Biochemist: The target is bacterial NADH-quinone oxidoreductase subunit NuoE: MLTEKTLEKIQQIQKNYHSKKSAVMGALMAVQRDSGNNLTREDMEAVAEILEVNPVEVQAVAGFYTMYNWKKPVGRHHIEICWNLSCSLMGAEHLISHMEKKLGITLGETTADGMFTLSTAECLGSCGTAPMMQVGDDYYENLTVEKVDKILADLRASS

The starting minibinder is: GAEALAEEMEKNEGDPSIMIRLFRRLMEILVEEGKFNEQEGADWMFMFRRQKDPMKIVYYILN

Predicted starting complex, target first:
């Protein structure tokens, strides 16, 4: 069941967007952000009802894009480390190894407490700020081992 | 136009740098045409970075 806060966000999206297709996209992201970073079938049906679109369309949108987490659940904080040639030259491999050791998992896995999922993504448009990673909607740039450790501690505290 | 840009994106699907540049131009066109506002364009740019099949997003937006 969607919270009043999440419903308000969806209503704001409907008001501010010109395209209903944009509203579907934005509503799914708002629900995912507010629901522990994962979508349920019930969430998608609620979005479809509010936006007055075919539930099949909402599910298709959720199923075609990797940013929506419903087929394969992710932890509360989905960490995506930029991985390409430029990021490798700036030490991304070292940071990946450090995070795997610190979290006790390998790439693609979720910590036993469900807090973190670690994966890689192709870097899109942030070549000057490597090494970098994305956690949910937040970008973390110019990373060092020390910065990563602080970010992980802060994410645990804010959960 | 938007359809011509989509055709160019199809031809360049294997090159992430080119695809991002072309998609940004597509968002600019849709905002200029009034089909999207600035926030919509920004949100679709965010989503475009995070997907495995960029042409599905393009076809969804244009259809």
């Amino acid at each position: 069941m969607l919270t009043e806060k999440t419903l308000e966000k969806i209503q704001q999206i409907q008001k501010n967007y010109h395209s209903k297709k944009s509203a579907v996209m934005g509503a799914l992201m708002a629900v995912q952000r507010d629901s522990g970073n994962n979508l349920t079938r019930e969430d998608m049906e609620a979005v479809a009802e509010i936006l007055e679109v075919n539930p099949v369309e909402v599910q298709a949108v959720a199923g075609f894009y990797t940013m929506y987490n419903w087929k394969k659940p992710v932890g509360r904080h989905h960490i995506e480390i930029c991985w390409n040639l430029s990021c490798s030259l700036m030490g991304a491999e070292h940071l990946i190894s450090h995070m795997e050791k610190k979290l006790g998992i390998t790439l693609g896995e979720t910590t036993a407490d469900g807090m973190f999922t670690l994966s890689t993504a192709e870097c899109l448009g942030s070549c000057g700020t490597a090494p970098m990673m994305q956690v949910g909607d937040d970008y973390y740039e110019n990373l060092t081992v020390e910065k990563v450790d602080k970010i992980l501690a802060d994410l645990r505290a804010s959960s | 136009g938007a359809e011509a840009l989509a055709e160019e994106m199809e031809k360049n699907e294997g090159d992430p740098s080119i695809m991002i540049r072309l998609f940004r131009r597509l968002m600019e066109i849709l905002v200029e045409e009034g089909k999207f506002n600035e926030q919509e364009g920004a949100d679709w740019m965010f989503m475009f970075r995070r997907q495995k099949d960029p042409m599905k997003i393009v076809y969804y937006i244009l259809n």

Structural biologist: All structures and binding changes here are computed predictions, not laboratory measurements.

Biochemist: What does K35→V + F36→L do in the binder?

Structural biologist: The pair is predicted to be harmless. Loop residue 35 only grazes the target either way, while leucine loosens the packing F36 had against target S19. A few contacts elsewhere also go. Without a gain, the starting design remains the template, the best so far, on which each variant is built.

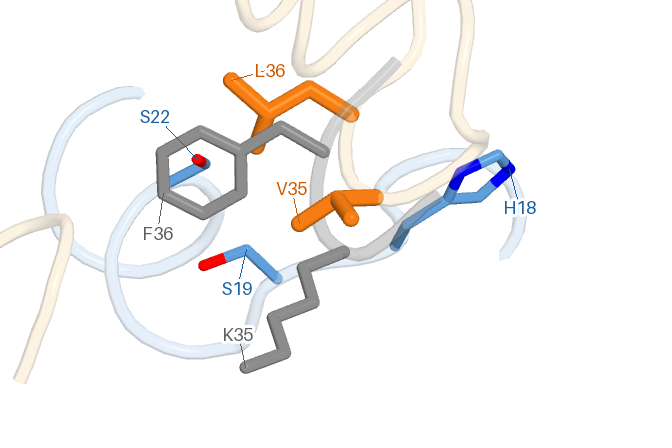
K35→V + F36→L near target H18, S19 and S22, with old side chains gray, new ones orange and target residues blue. Each close-up shows one of several predicted models, with close polar atoms joined by dashes; a bond that most other predictions lack is treated as absent in the text.

Biochemist: And I20→H, in helix 2?

Structural biologist: Harmless, by prediction. Histidine rests against target L124 as isoleucine does, so that contact seems to accept a more polar partner.

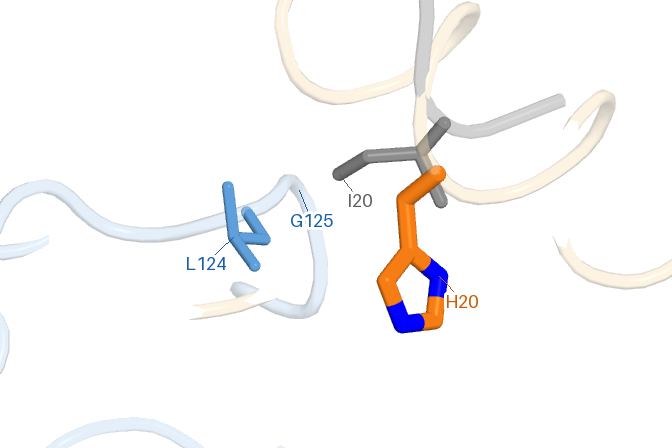
I20→H beside target L124 and G125.

Biochemist: What about R50→E, in helix 3?

Structural biologist: That is predicted to be harmful. Binder R50 forms a salt bridge with target E80, lies against M67 and Q134, and hydrogen-bonds to T66 through its backbone. The variant has no reliable pose, but reversing the charge probably turns attraction to E80 into repulsion.

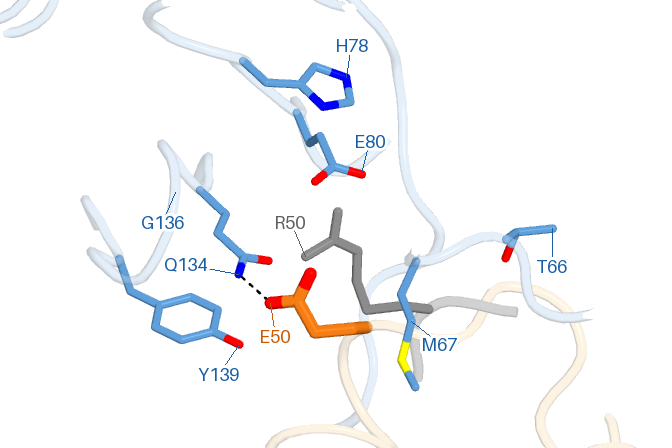
R50→E among target T66, M67, E80 and Q134.

Biochemist: How does E7→R + Y59→R fare?

Structural biologist: The prediction is that it's harmless. These positions, in helices 1 and 4, make no consistent target contact before or after, which may be why the extra positive charge matters little.

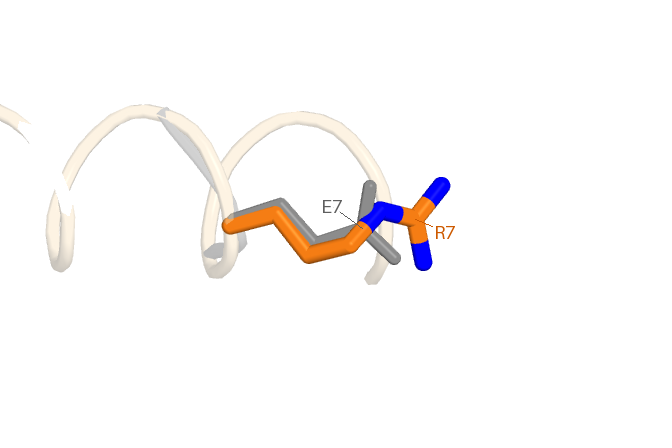
E7→R, with the old binder overlaid on the new pose and no target residue close enough to draw.

Biochemist: And F36→I?

Structural biologist: Also predicted to be harmless. Like leucine, isoleucine merely brushes target H18, S19 and S22, suggesting the ring's packing on S19 is dispensable here. Binder G34 loses a hydrogen bond to target H18, while binder E40 gains one.

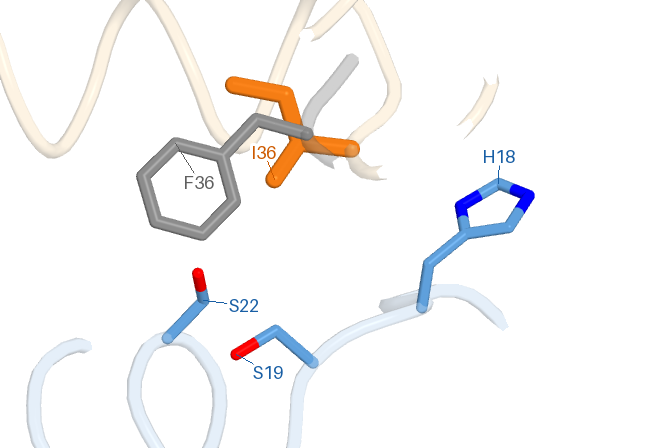
F36→I near target H18, S19 and S22.

Biochemist: What happens with K52→I, in the loop after helix 3?

Structural biologist: It comes out harmless in the prediction. Lysine leans on target T66. Isoleucine adds packing against F64 and Y65 and a backbone-to-backbone hydrogen bond with F64, yet the added contacts bring no clear gain, and the template keeps lysine.

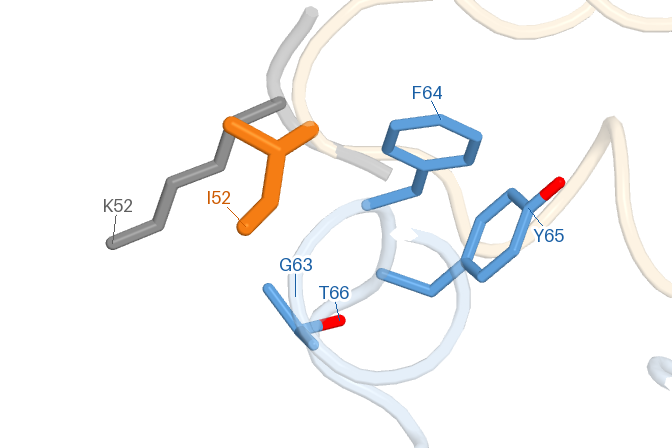
K52→I beside target F64, Y65 and T66.

Biochemist: And next door, Q51→H?

Structural biologist: This one is predicted to be harmful. Glutamine sits against target Y65, and with histidine the binder can't be placed confidently. A rigid ring may fit poorly where a flexible chain could adjust.

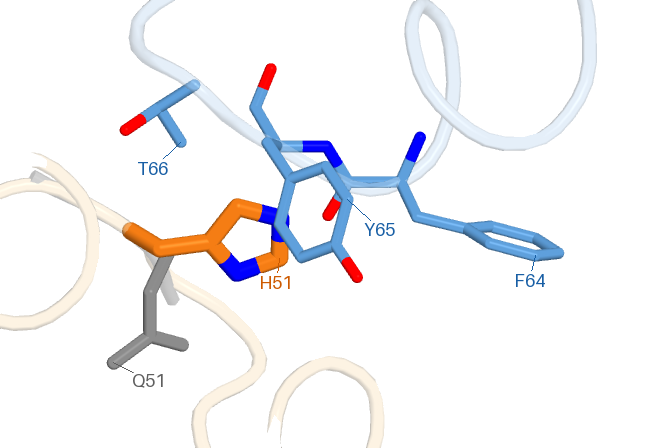
Q51→H overlaid on the template's pose, near target F64, Y65 and T66.

Biochemist: What does E40→D do, in helix 3?

Structural biologist: A harmful effect is predicted. Binder E40 nestles against target Y17, H18 and S22, hydrogen-bonding to S22 and to the backbone of H18 and S19. The variant's pose is uncertain, but aspartate, with the same charge and one less carbon, probably can't reach those partners.

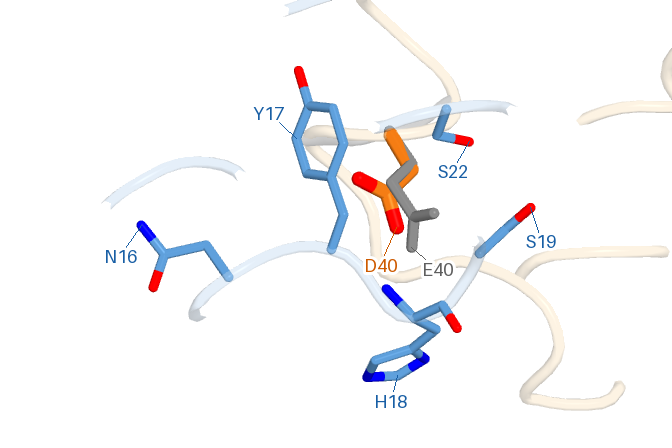
E40→D overlaid on the template's pose, near target Y17, H18, S19 and S22.

Biochemist: And E40→Q?

Structural biologist: It too is predicted to be harmful, with no dependable pose. Glutamine keeps the length but trades a carboxylate for a neutral amide. I infer that this target loop favors both glutamate's reach and its charged hydrogen-bond acceptors.

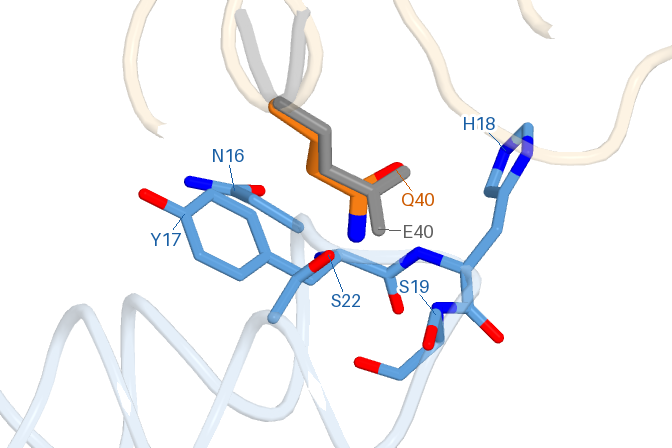
E40→Q overlaid on the template's pose, near target Y17, H18, S19 and S22.

Biochemist: How about M47→F, further along that helix?

Structural biologist: Predicted to be harmless. Methionine lies in a hydrophobic patch of target M25, Y65, M67 and Y68. Phenylalanine keeps M25 and M67 and exchanges the tyrosines for M29, so the patch appears to accept different nonpolar shapes.

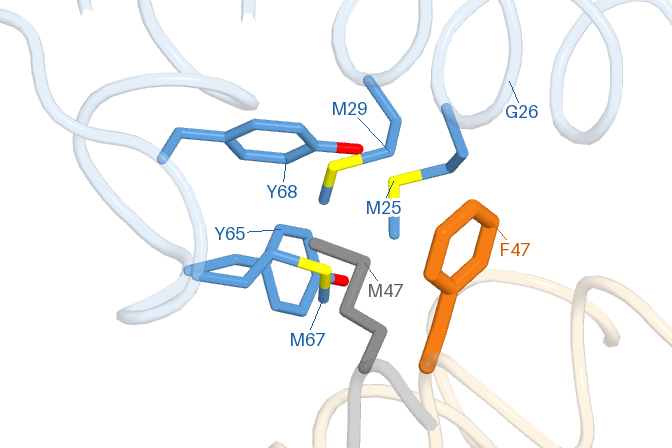
M47→F among target M25, M29, Y65, M67 and Y68.

Biochemist: What of E40→F + Y60→M?

Structural biologist: Together they are predicted to be harmful, and no trustworthy pose emerges. Phenylalanine can't reproduce E40's side-chain hydrogen bonds. Binder Y60, in helix 4, touches target K21, E57 and V61, and methionine lacks its hydroxyl for bonding to E57. Losing E40 could be enough, but the effects can't be separated.

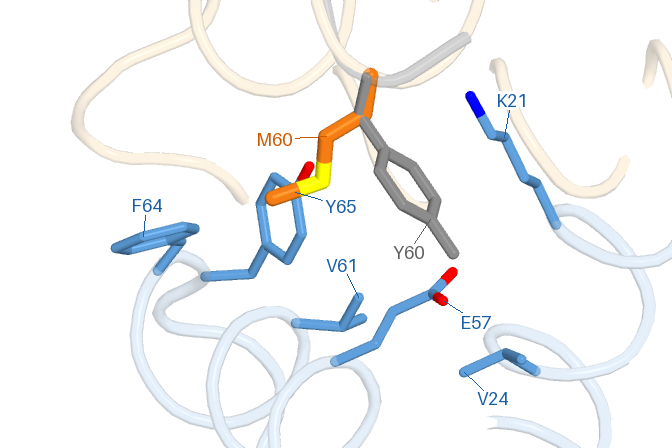
Y60→M overlaid on the template's pose, near target K21, E57 and V61.

Biochemist: And F46→Y + Q51→A?

Structural biologist: This pair is predicted to be helpful and becomes the template. In helix 3, the ring at 46 moves from target M67 and D137 to M29. Alanine at 51 only skims target F64 and Y65, where glutamine packed against Y65, and binder R50 loses its contacts with target T66 and Q134. The relocated ring or the smaller loop residue might improve the fit, but neither can take the credit alone.

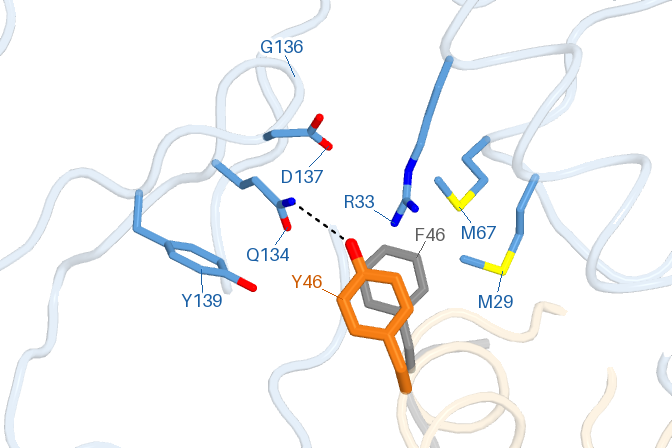
F46→Y among target M29, M67 and D137.

Biochemist: From there, what does D43→I + A51→I do?

Structural biologist: It is predicted to be very harmful, leaving the pose unresolved. Binder D43, in helix 3, hydrogen-bonds to target Y17, which isoleucine's side chain cannot do. A branched residue at 51 might also crowd target F64 and Y65. Either or both could be responsible.

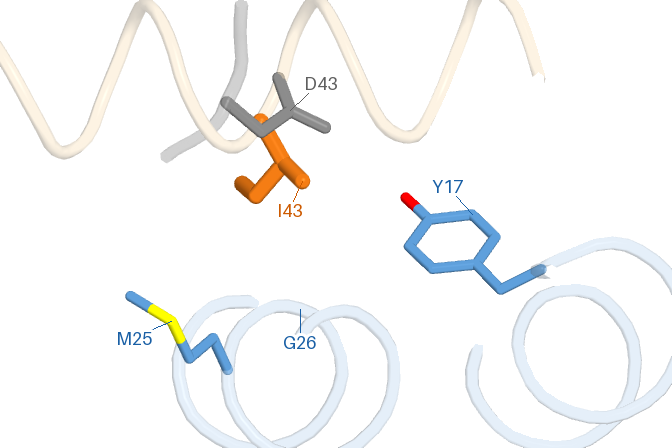
D43→I near target Y17, M25 and G26.

Biochemist: And E40→T + K52→L?

Structural biologist: Again the prediction is very harmful, without a reliable pose. Threonine is probably too short for E40's hydrogen bonds. Binder K52 now bonds to target F64 backbone to backbone, which leucine could also do, so I suspect position 40, though this variant doesn't isolate it.

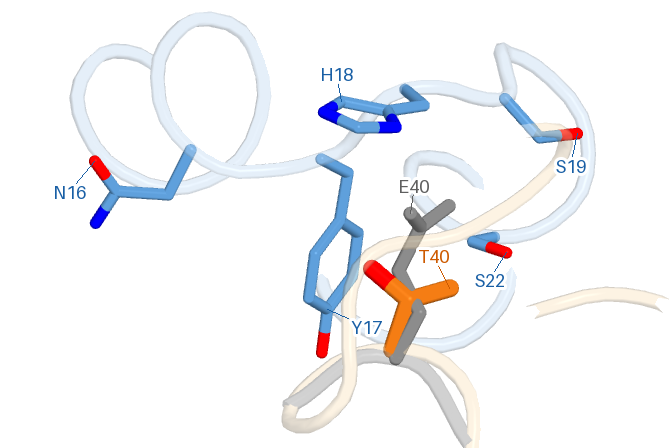
E40→T overlaid on the template's pose, near target Y17, H18, S19 and S22.

Biochemist: What about I57→V, in helix 4?

Structural biologist: That trim is predicted to be harmful. Both side chains meet target F64 and Y65, and some contacts even appear elsewhere, so the contacts don't explain it. Perhaps valine fills the space beside those rings less snugly.

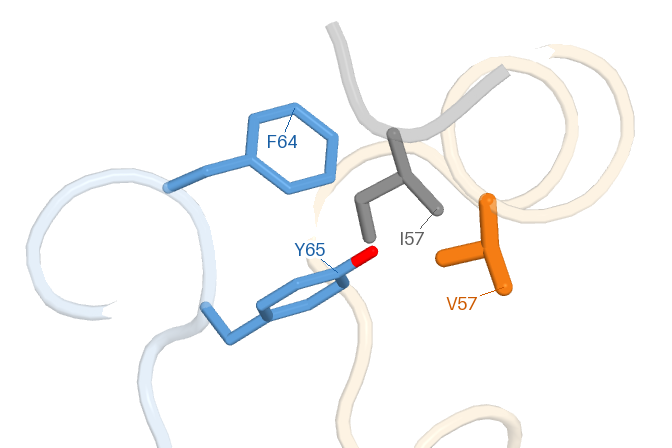
I57→V beside target F64 and Y65.

Biochemist: How does F36→Y fare?

Structural biologist: Harmful, according to the prediction. Phenylalanine rests on target S19, while the tyrosine variant can't be placed with confidence. Since leucine and isoleucine were tolerated on the earlier template, the hydroxyl's added length or polarity may be the trouble.

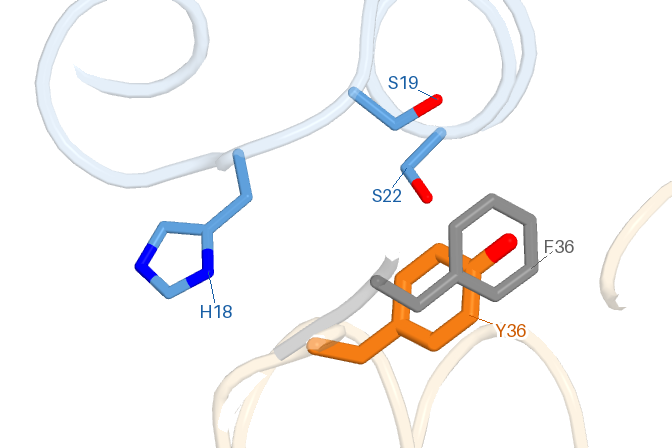
F36→Y near target H18, S19 and S22.

Biochemist: And M47→W + K56→V?

Structural biologist: They are predicted to be harmless, so the template stands. Tryptophan keeps target M25 and exchanges M29, Y65 and Y68 for Y17, S22, G26 and M67, again suggesting an adaptable patch. In helix 4, valine lies against target F64 as lysine does.

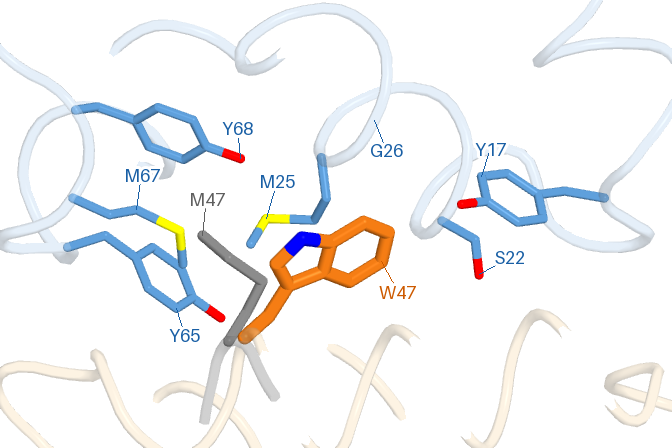
M47→W among target Y17, S22, M25, G26 and M67.

Biochemist: What does K35→V do alone?

Structural biologist: It is predicted to be very helpful and joins the template. Lysine grazes target H18 and S19, and valine touches N16, Y17 and H18 just as lightly, but the binder shifts. Its F36 moves from target S19 to Y17, its Q39 meets target R33, and its D43 forms a salt bridge with that arginine. Binder G34 and N37 give up hydrogen bonds to target H18 and N16.

The gain plausibly comes from this repositioning. The same substitution brought no gain alongside F36→L on the starting design, so it may depend on F36, or on Y46 and A51.

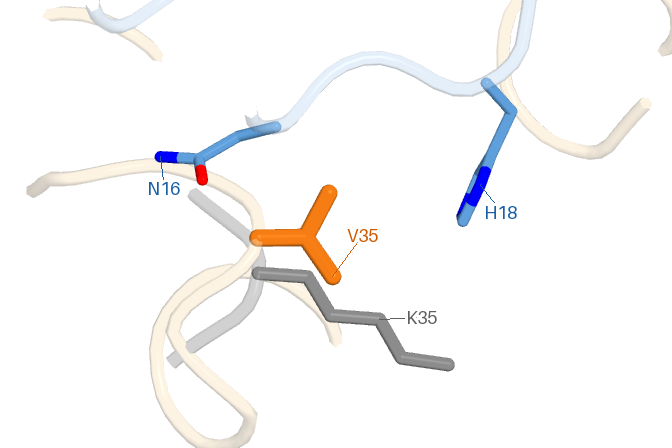
K35→V near target N16 and H18, with the old binder overlaid on the new pose.

Biochemist: And D43→I + R49→W?

Structural biologist: That combination is predicted to be very harmful, with no convincing pose. Isoleucine can't keep D43's salt bridge to target R33. Binder R49, in helix 3, lies against target L124 and Y139, hydrogen-bonding to Y139 and the L124 backbone, an arrangement tryptophan is unlikely to match. Both variants containing D43→I fare badly, but each carries another substitution.

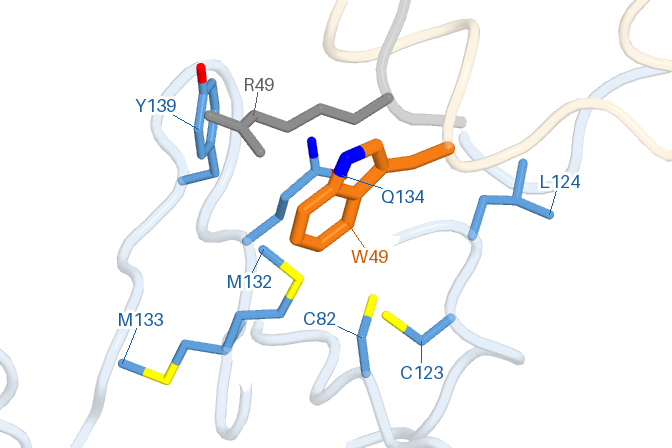
R49→W near target C123, L124 and Y139.

Biochemist: Which design is best overall?

Structural biologist: The one carrying K35→V + F46→Y + Q51→A, predicted to be far better than the start, with a confidently modelled interface: GAEALAEEMEKNEGDPSIMIRLFRRLMEILVEEGVFNEQEGADWMYMFRRAKDPMKIVYYILN

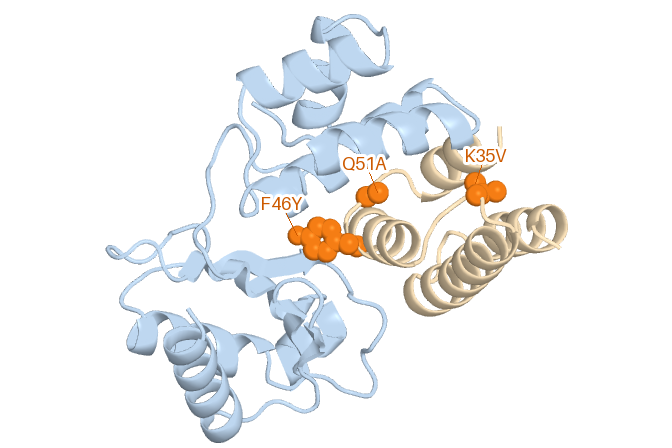
The final complex, with the target pale blue, the binder pale orange and side chains that differ from the start as orange spheres.

Biochemist: So what does this target want from a binder?

Structural biologist: The predictions favor a helix 3 with a hydrophobic center and charged flanks. Binder W44, Y46 and M47 cover target Y17, M25, M29 and M67, with hydrogen bonds from W44 to Y17 and from Y46 to target E80. Position 47 also accepts aromatic rings. Around these, keep an acid at 43 for target R33, arginine at 49 for target L124 and Y139, and arginine at 50 for target E80. Keep glutamate at 40 too, although its replacements all precede the shift in pose.

Outside that helix, the predictions favor valine at 35 beside phenylalanine at 36, with alanine at 51 and isoleucine at 57 against target Y65. They argue against an acid at 50, tyrosine at 36, valine at 57, and histidine or possibly other rigid, bulky residues at 51.